# Nanobody design against a SAM-dependent methyltransferase

The target is a SAM-dependent methyltransferase from Mycoplasmatota.

Target sequence: MDSKRLKTVSSFLRENDYFADIGCDHGLLALYAFELGIRRMQLIDNKEGPLNQAKTNLAHLADQCDITFTLSDGLTSLKPDIEVIAICGMGGKLISDILKRDLEKAKSLKRLILQPNTQIPDVRKFLSSAGFAIIDEAIVKEKRKIYEIIVARYQDTYGQLSKEDCYFGPRLRTVRSLLFLEKHQKRLAQINKILNEPLSANRYRELFQEKTMLERELTSLKEIENES

Starting nanobody, numbered sequentially along the chain: EVQLVESGGGLVQAGGSLRLSCAASGSEFEYSVLRWYRQAPGKQRELVASIKAFGTTYYVDSVKGRFTISRDNAENTLYLQMNSLKPEDTAVYYCWDSGGYRTRKSYWGQGTQVTVSS

Predicted starting complex, target first:
Amino acid sequence: MDSKRLKTVSSFLRENDYFADIGCDHGLLALYAFELGIRRMQLIDNKEGPLNQAKTNLAHLADQCDITFTLSDGLTSLKPDIEVIAICGMGGKLISDILKRDLEKAKSLKRLILQPNTQIPDVRKFLSSAGFAIIDEAIVKEKRKIYEIIVARYQDTYGQLSKEDCYFGPRLRTVRSLLFLEKHQKRLAQINKILNEPLSANRYRELFQEKTMLERELTSLKEIENES
Amino acid sequence: EVQLVESGGGLVQAGGSLRLSCAASGSEFEYSVLRWYRQAPGKQRELVASIKAFGTTYYVDSVKGRFTISRDNAENTLYLQMNSLKPEDTAVYYCWDSGGYRTRKSYWGQGTQVTVSS
């Protein structure tokens, strides 16, 4: 099994990180972490099935890697020596709730690597309001879906993100890759189509506000050649 | 406020190499996206290479395999190693710093000339 999405997540790990995968599923991210030289990991899932599958899939690494498998919810049983966590393939609300529930643990970590499937702007808003700096981001396409990855660290003096930073990603809107443009141009086209249909006043207003923000961003950033 | 100073440009024969440096002043260097742009006479400024805070790189097709972008966060310095130079690489090269998101603005260096003779 190969996943460009999870391989991109792993690119934010460093060789000597003590790493935990929250919601580890079948353990694919751990295989990529091992390939990068990571030899100490904690794999956490709140469901026995995925965790047992991860144990099976990673059994061949047992002599080479210190892997702890923990049946637990979120960060509840996170080992105190863990420096970096990944939370991938979950809804944004769930990711935010996991962090809020154990906020002091989250603040103590060197890095958070987050891949929300939904409500991505709300994750950024939560991170900003809780004092986390977004230190890097990535955008990646896998099986015709576009995913975003947020790398964050607690930084007490961090200022607030703007509404646009939360929506677009402060690092993604700076890099302005072809995937970034593709995602937002497609959303703008979708909004224009929806606005031609009968809508409630509230829904129309929300979509029109989103349209205006997209148009402003796409226009203002055309003046600099960007990554593809 | 960030100030960027490029160095390392010069005249080189085709097939040769140059290493450009960009020294940055600023407290947010380690969080910045850093880029090299170039502008040939009579042409628009174009992106050459980019490096993100965690070291992920991007290169335009015309320089892939020949140029290497790197950063040294301890020295607040961005580099561009340019190998197998061609006359088409002749341009003024500019470094660019995204800035931190507290400042909300990007910064340009003044540029360094690279001339590749055939």

All structures here are computed, and every binding outcome is a prediction drawn from a modeled interface, not a measurement.

## The binder's surface around target Val175

The first design carries Arg35His in CDR1. The binder's Arg35 rests against target Val175, a helix residue, and hydrogen-bonds to its backbone. Think of this mutation as a large predicted downgrade to binding. No reliable bound structure emerges, perhaps because histidine is too short to reach that backbone. The starting design remains the running best.

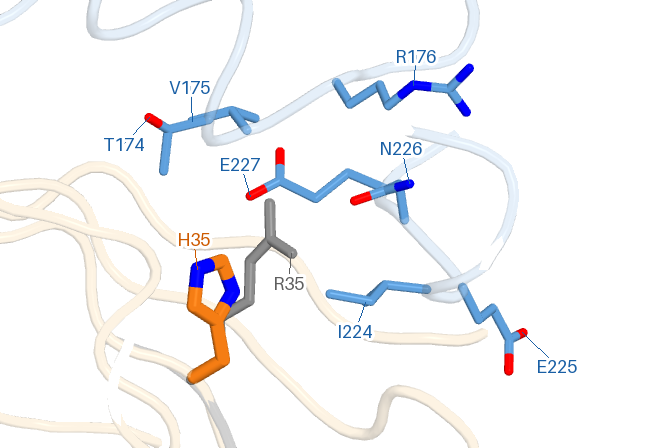
Arg35His overlaid on the earlier pose near target Thr174, Val175 and Glu225, with the old side chain gray, the new one orange and target residues blue. The close-ups each come from a single predicted structure, whose polar contacts are dashed; the text counts only contacts that most of the models share.

Next is Ser50His in CDR2, where the serine contacts and hydrogen-bonds to target Glu227. If we introduce it, what we expect to see is tighter binding, and it becomes the running best. His50 only grazes target Val175 and Glu227, so the benefit may be indirect. Binder Arg35 gains a salt bridge to target Glu225, and binder Tyr37 moves its hydrogen bond from that glutamate's backbone to its side chain, although binder Leu47 loses some contact.

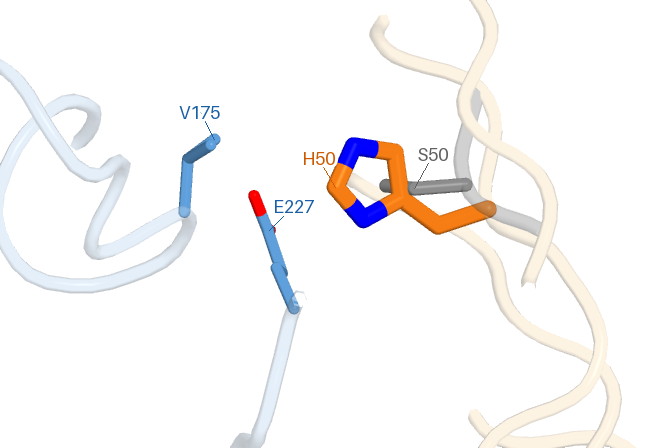
Ser50His beside target Val175 and Glu227.

## The CDR loops along the target's helices and strands

Arg102Asn changes a CDR3 residue that only brushes target Tyr158. Under this mutation, the predicted interface becomes neither stronger nor weaker. Asn102 is similarly peripheral, lightly touching target Gly159, which may explain the indifference. Binder Arg35 and Tyr37 lose their bonds to target Glu225 without evident cost. We keep Arg102.

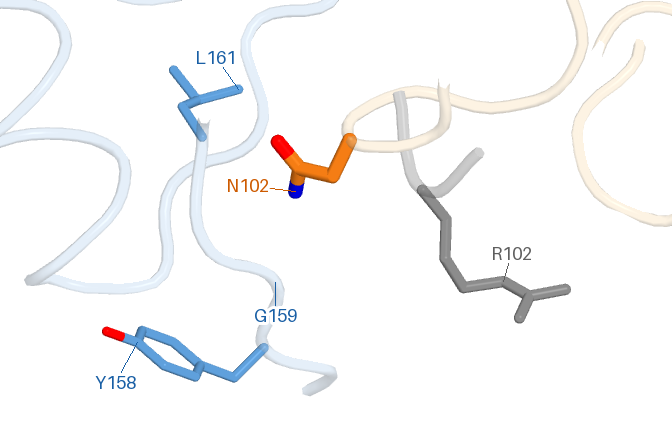
Arg102Asn near target Tyr158, Gly159 and Leu161.

Val33Ile alters a CDR1 side chain lying against target Thr174 and Val175. Think of it as a predicted upgrade to binding; it joins His50 in the running best. Ile33 sits on Thr174, while binder Tyr101 gains a hydrogen bond to target Gln155 and contact with Thr157. The extra carbon plausibly fits this helical surface better and adjusts how CDR3 settles.

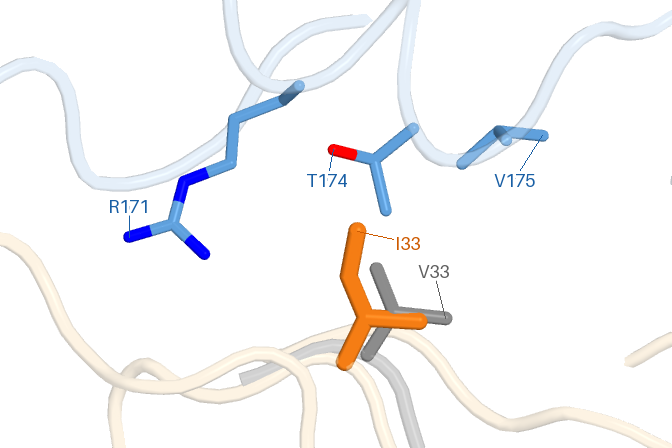
Val33Ile beside target Arg171, Thr174 and Val175.

In CDR2, Ala53Val enlarges a residue that touches target Asp136, on a strand. If we introduce it, the model shows steady binding. Val53 keeps that contact and adds a hydrogen bond to Asp136 through its own backbone. There seems to be room for valine but little reward, so Ala53 stays.

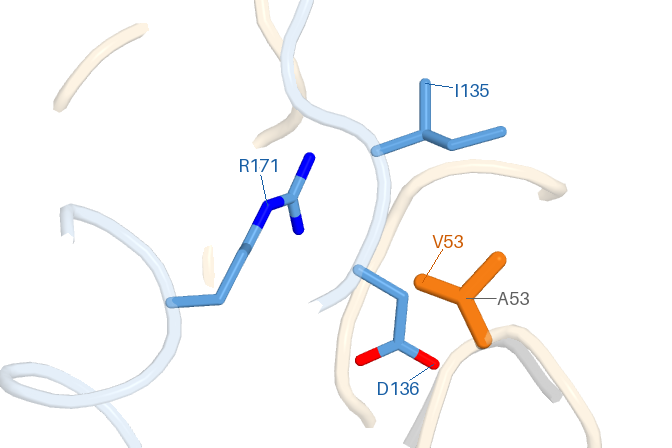
Ala53Val near target Ile135, Asp136 and Arg171.

The next design combines Phe54Tyr/Tyr58Asp in CDR2. Phe54 nestles among target Phe12, Arg14, Arg111, Ile135, Asp136 and Val151, and its backbone hydrogen-bonds to Arg14 and Asp136. Tyr58 has no consistent partner. Under these mutations, the computed interface becomes weaker, and neither is kept. Tyr54 hydrogen-bonds to Arg111 but loses Val151 and the backbone bond to Arg14; Asp58 finds no stable contact. The hydroxyl may unseat the ring, though we cannot exclude a cost from the aspartate.

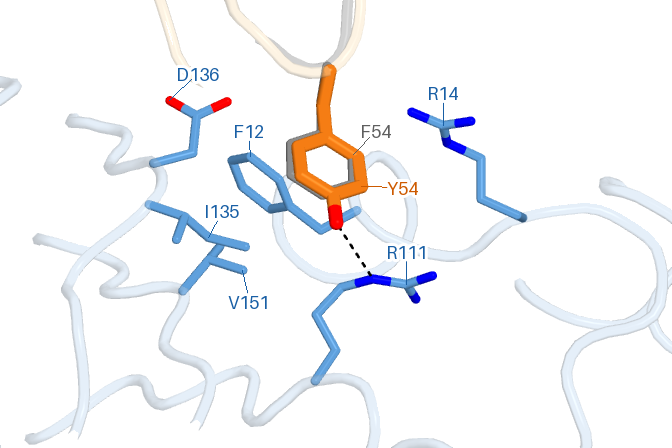
Phe54Tyr among target Phe12, Arg14, Arg111, Ile135, Asp136 and Val151.

Arg35Leu returns to the CDR1 arginine, which now hydrogen-bonds to the backbone of target Thr174. Think of this mutation as a major downgrade to predicted binding. Leu35 makes no lasting contact with the target. Taken with the histidine result, this suggests that the position needs a long hydrogen-bond donor, and Arg35 is retained.

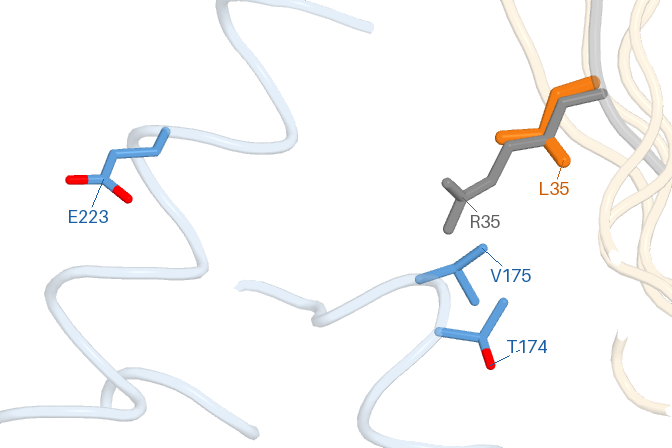
Arg35Leu near target Thr174, Val175 and Glu223.

His50Ser/Phe54Ala shrinks two CDR2 residues: the histidine skimming target Val175, and the phenylalanine in the pocket around target Phe12 and Ile135. If we introduce both, what we expect is much looser binding, so the running best stands. The model cannot place this binder with confidence. Emptying the pocket is a likely cause, but the design also undoes the earlier gain at position 50.

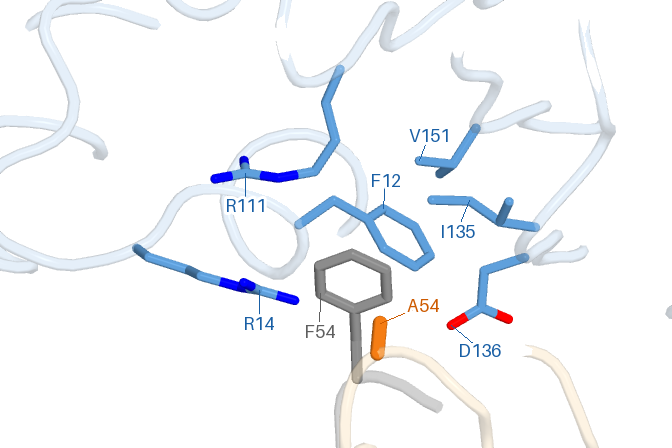
Phe54Ala at the pocket formed by target Phe12, Arg14, Arg111, Ile135, Asp136 and Val151.

His50Phe/Gly99Ser replaces the same histidine, still just touching target Val175, and a CDR3 glycine that grazes target Arg171. Under this pair, the modeled interface becomes weaker, and we discard both. Phe50 presses against Val175 and Ser99 has no regular partner, while the binder shifts and its Phe54 loses target Val151. Either the larger ring or the loss of glycine's flexibility could cause that shift.

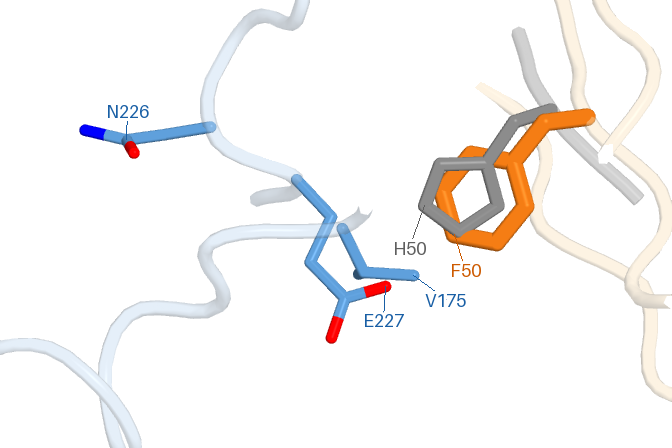
His50Phe near target Val175, Asn226 and Glu227.

Ile33Val/Arg104Phe changes the CDR1 isoleucine resting on target Thr174 and a CDR3 arginine that forms a salt bridge with target Asp165. Think of the pair as a steep predicted downgrade to binding; neither is carried forward. Val33 only brushes target Arg171 and Val175. Phe104 lies against target Pro170 and Arg171 but cannot pair with a charge. Losing the salt bridge probably matters, although reverting position 33 may share the blame.

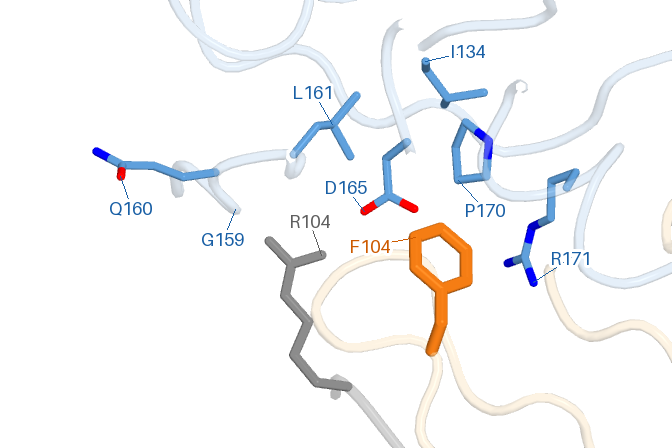
Arg104Phe near target Asp165, Pro170 and Arg171.

Ala53Leu revisits the CDR2 alanine that lies against target Asp136. If we introduce it, the prediction is far looser binding, so we again keep alanine. Leu53 reaches target Ile135 as well, but its neighbors suffer: binder Phe54 loses its backbone bond to Asp136, and binder Lys52 leaves target Val175. Since valine is tolerated, leucine's extra length probably pushes the loop out of position.

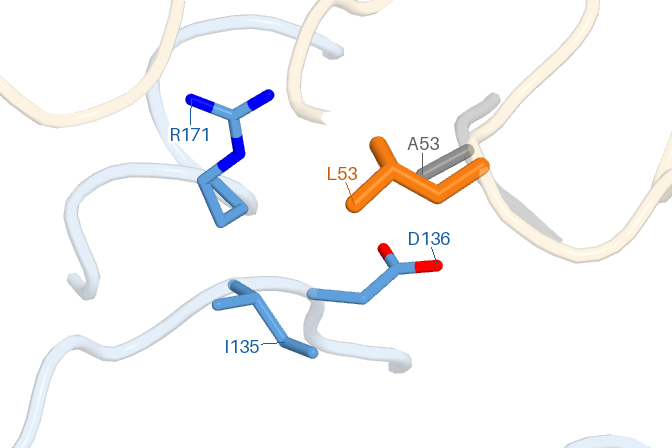
Ala53Leu beside target Ile135, Asp136 and Arg171.

## CDR3 and the target loop around Tyr158

Gly100Lys/Arg102Glu changes two lightly engaged CDR3 residues. Gly100 skims target Arg171, and Arg102 skims target Gln155 and Thr157. Under these mutations, the predicted interface becomes stronger, and both enter the running best.

Lys100 hydrogen-bonds to the backbone of target Thr157 and lies along Tyr158, while Glu102 contacts target Gly159 and Gln160. Binder Glu28 also reaches Tyr158, and binder Tyr31 takes over contacts with target Ala133 and Gln155 from Tyr101. Broader coverage of this loop is the likely benefit, but we cannot credit either mutation alone.

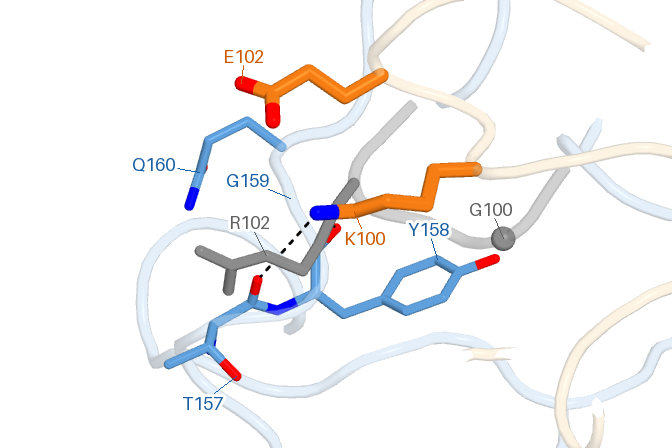
Gly100Lys/Arg102Glu beside target Thr157, Tyr158, Gly159 and Gln160, with the old binder overlaid on the new pose.

## Binder side chains facing the helices and the Phe12 pocket

Ile33Lys puts a charge in CDR1 where isoleucine now contacts target Arg171 and Thr174. Think of it as a severe downgrade to computed binding. No dependable complex is found. A lysine here would probably be partly buried beside the positive Arg171, a site better suited to a branched hydrocarbon. Ile33 stays.

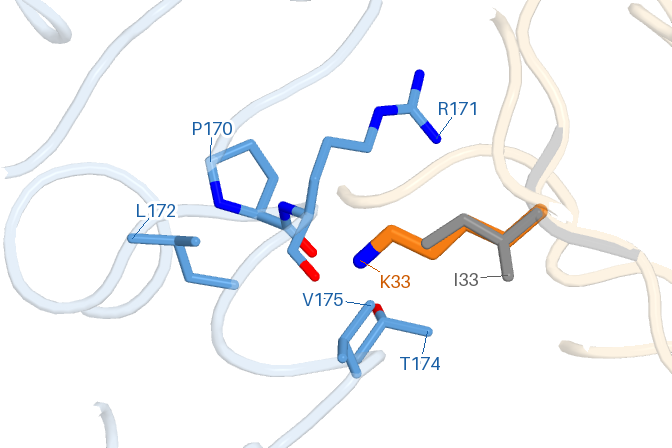
Ile33Lys overlaid on the earlier pose near target Arg171, Thr174 and Val175.

Phe54Asn substitutes a small amide for the CDR2 ring held among target Phe12, Arg14, Arg111, Ile135, Asp136 and Val151. If we introduce it, what we expect to see is markedly looser binding, and Phe54 is kept. Asn54 hydrogen-bonds to target Ser11, still touches Phe12 and retains the backbone bond to Asp136, but leaves the rest of the pocket. This single mutation suggests that a new hydrogen bond cannot replace the ring's broad nonpolar contact.

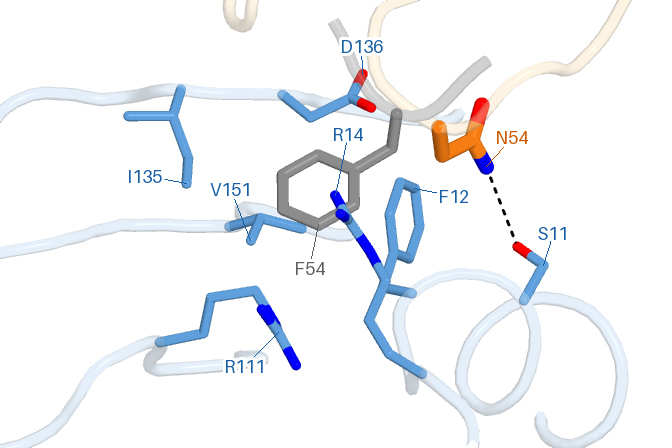
Phe54Asn near target Ser11, Phe12, Arg14, Arg111, Ile135, Asp136 and Val151.

Tyr101Phe removes a hydroxyl from CDR3. The tyrosine hydrogen-bonds to the backbone of target Ile134 and contacts that residue along with Tyr158, Gln160, Leu161, Pro170 and Arg171. Under this mutation, the modeled interface becomes weaker, so Tyr101 remains. Phe101 touches only target Pro170, Arg171 and Thr174, and binder Tyr31 loses target Ala133, Gln155 and Tyr158. The hydroxyl appears to anchor the ring between strand and loop.

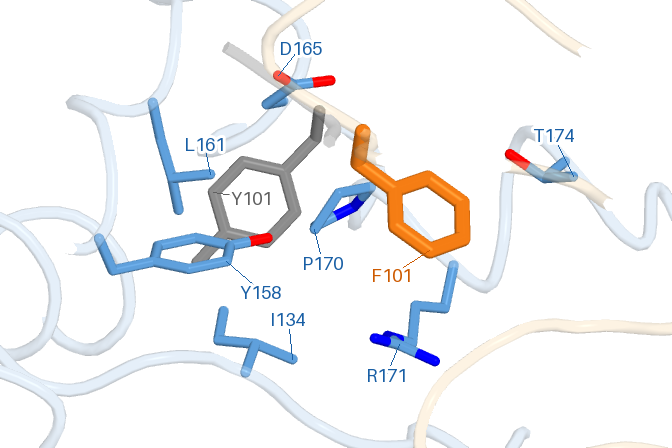
Tyr101Phe near target Ile134, Tyr158, Leu161, Pro170, Arg171 and Thr174.

## The whole interface

The best design overall carries Val33Ile/Ser50His/Gly100Lys/Arg102Glu. It is predicted to bind far better than the starting nanobody, and its interface is modeled with confidence.

Final sequence: EVQLVESGGGLVQAGGSLRLSCAASGSEFEYSILRWYRQAPGKQRELVAHIKAFGTTYYVDSVKGRFTISRDNAENTLYLQMNSLKPEDTAVYYCWDSGKYETRKSYWGQGTQVTVSS

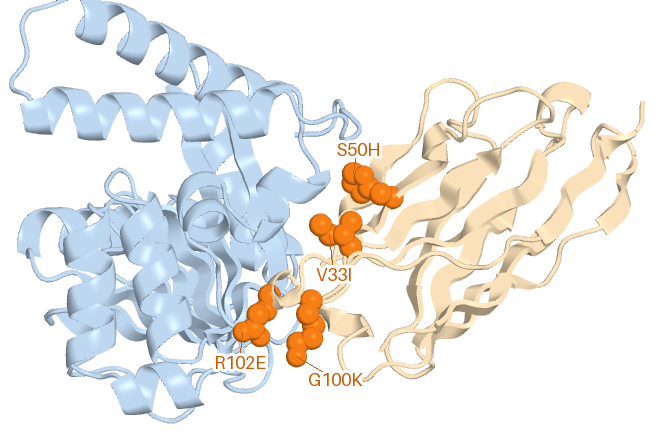
The final complex, with the target pale blue, the binder pale orange and side chains that differ from the start shown as orange spheres.

## What this target wants from a binder

The predictions favor two distinct aromatic anchors on the binder. Phe54 fills the target pocket around Phe12, Ile135 and Val151, whereas Tyr101 uses its hydroxyl to hold the backbone of target Ile134. Against the target's helical surface, they favor nonpolar Ile33 and the long donor Arg35, which bonds to the Thr174 backbone and pairs with Glu225.

Binder His50 is preferred to serine and hydrogen-bonds to target Glu225 in the final model. Lys100 and Glu102 together suit the target's Thr157–Gln160 loop. Arg104 is probably worth keeping for its salt bridge to target Asp165, though it is never changed alone.

The predictions argue against shortening binder Arg35, placing lysine at position 33, exchanging the ring at 54 for a small side chain, or removing the hydroxyl at 101. Position 53 is best kept as small as alanine or valine, since added contact there can cost its neighbors their hold on the target.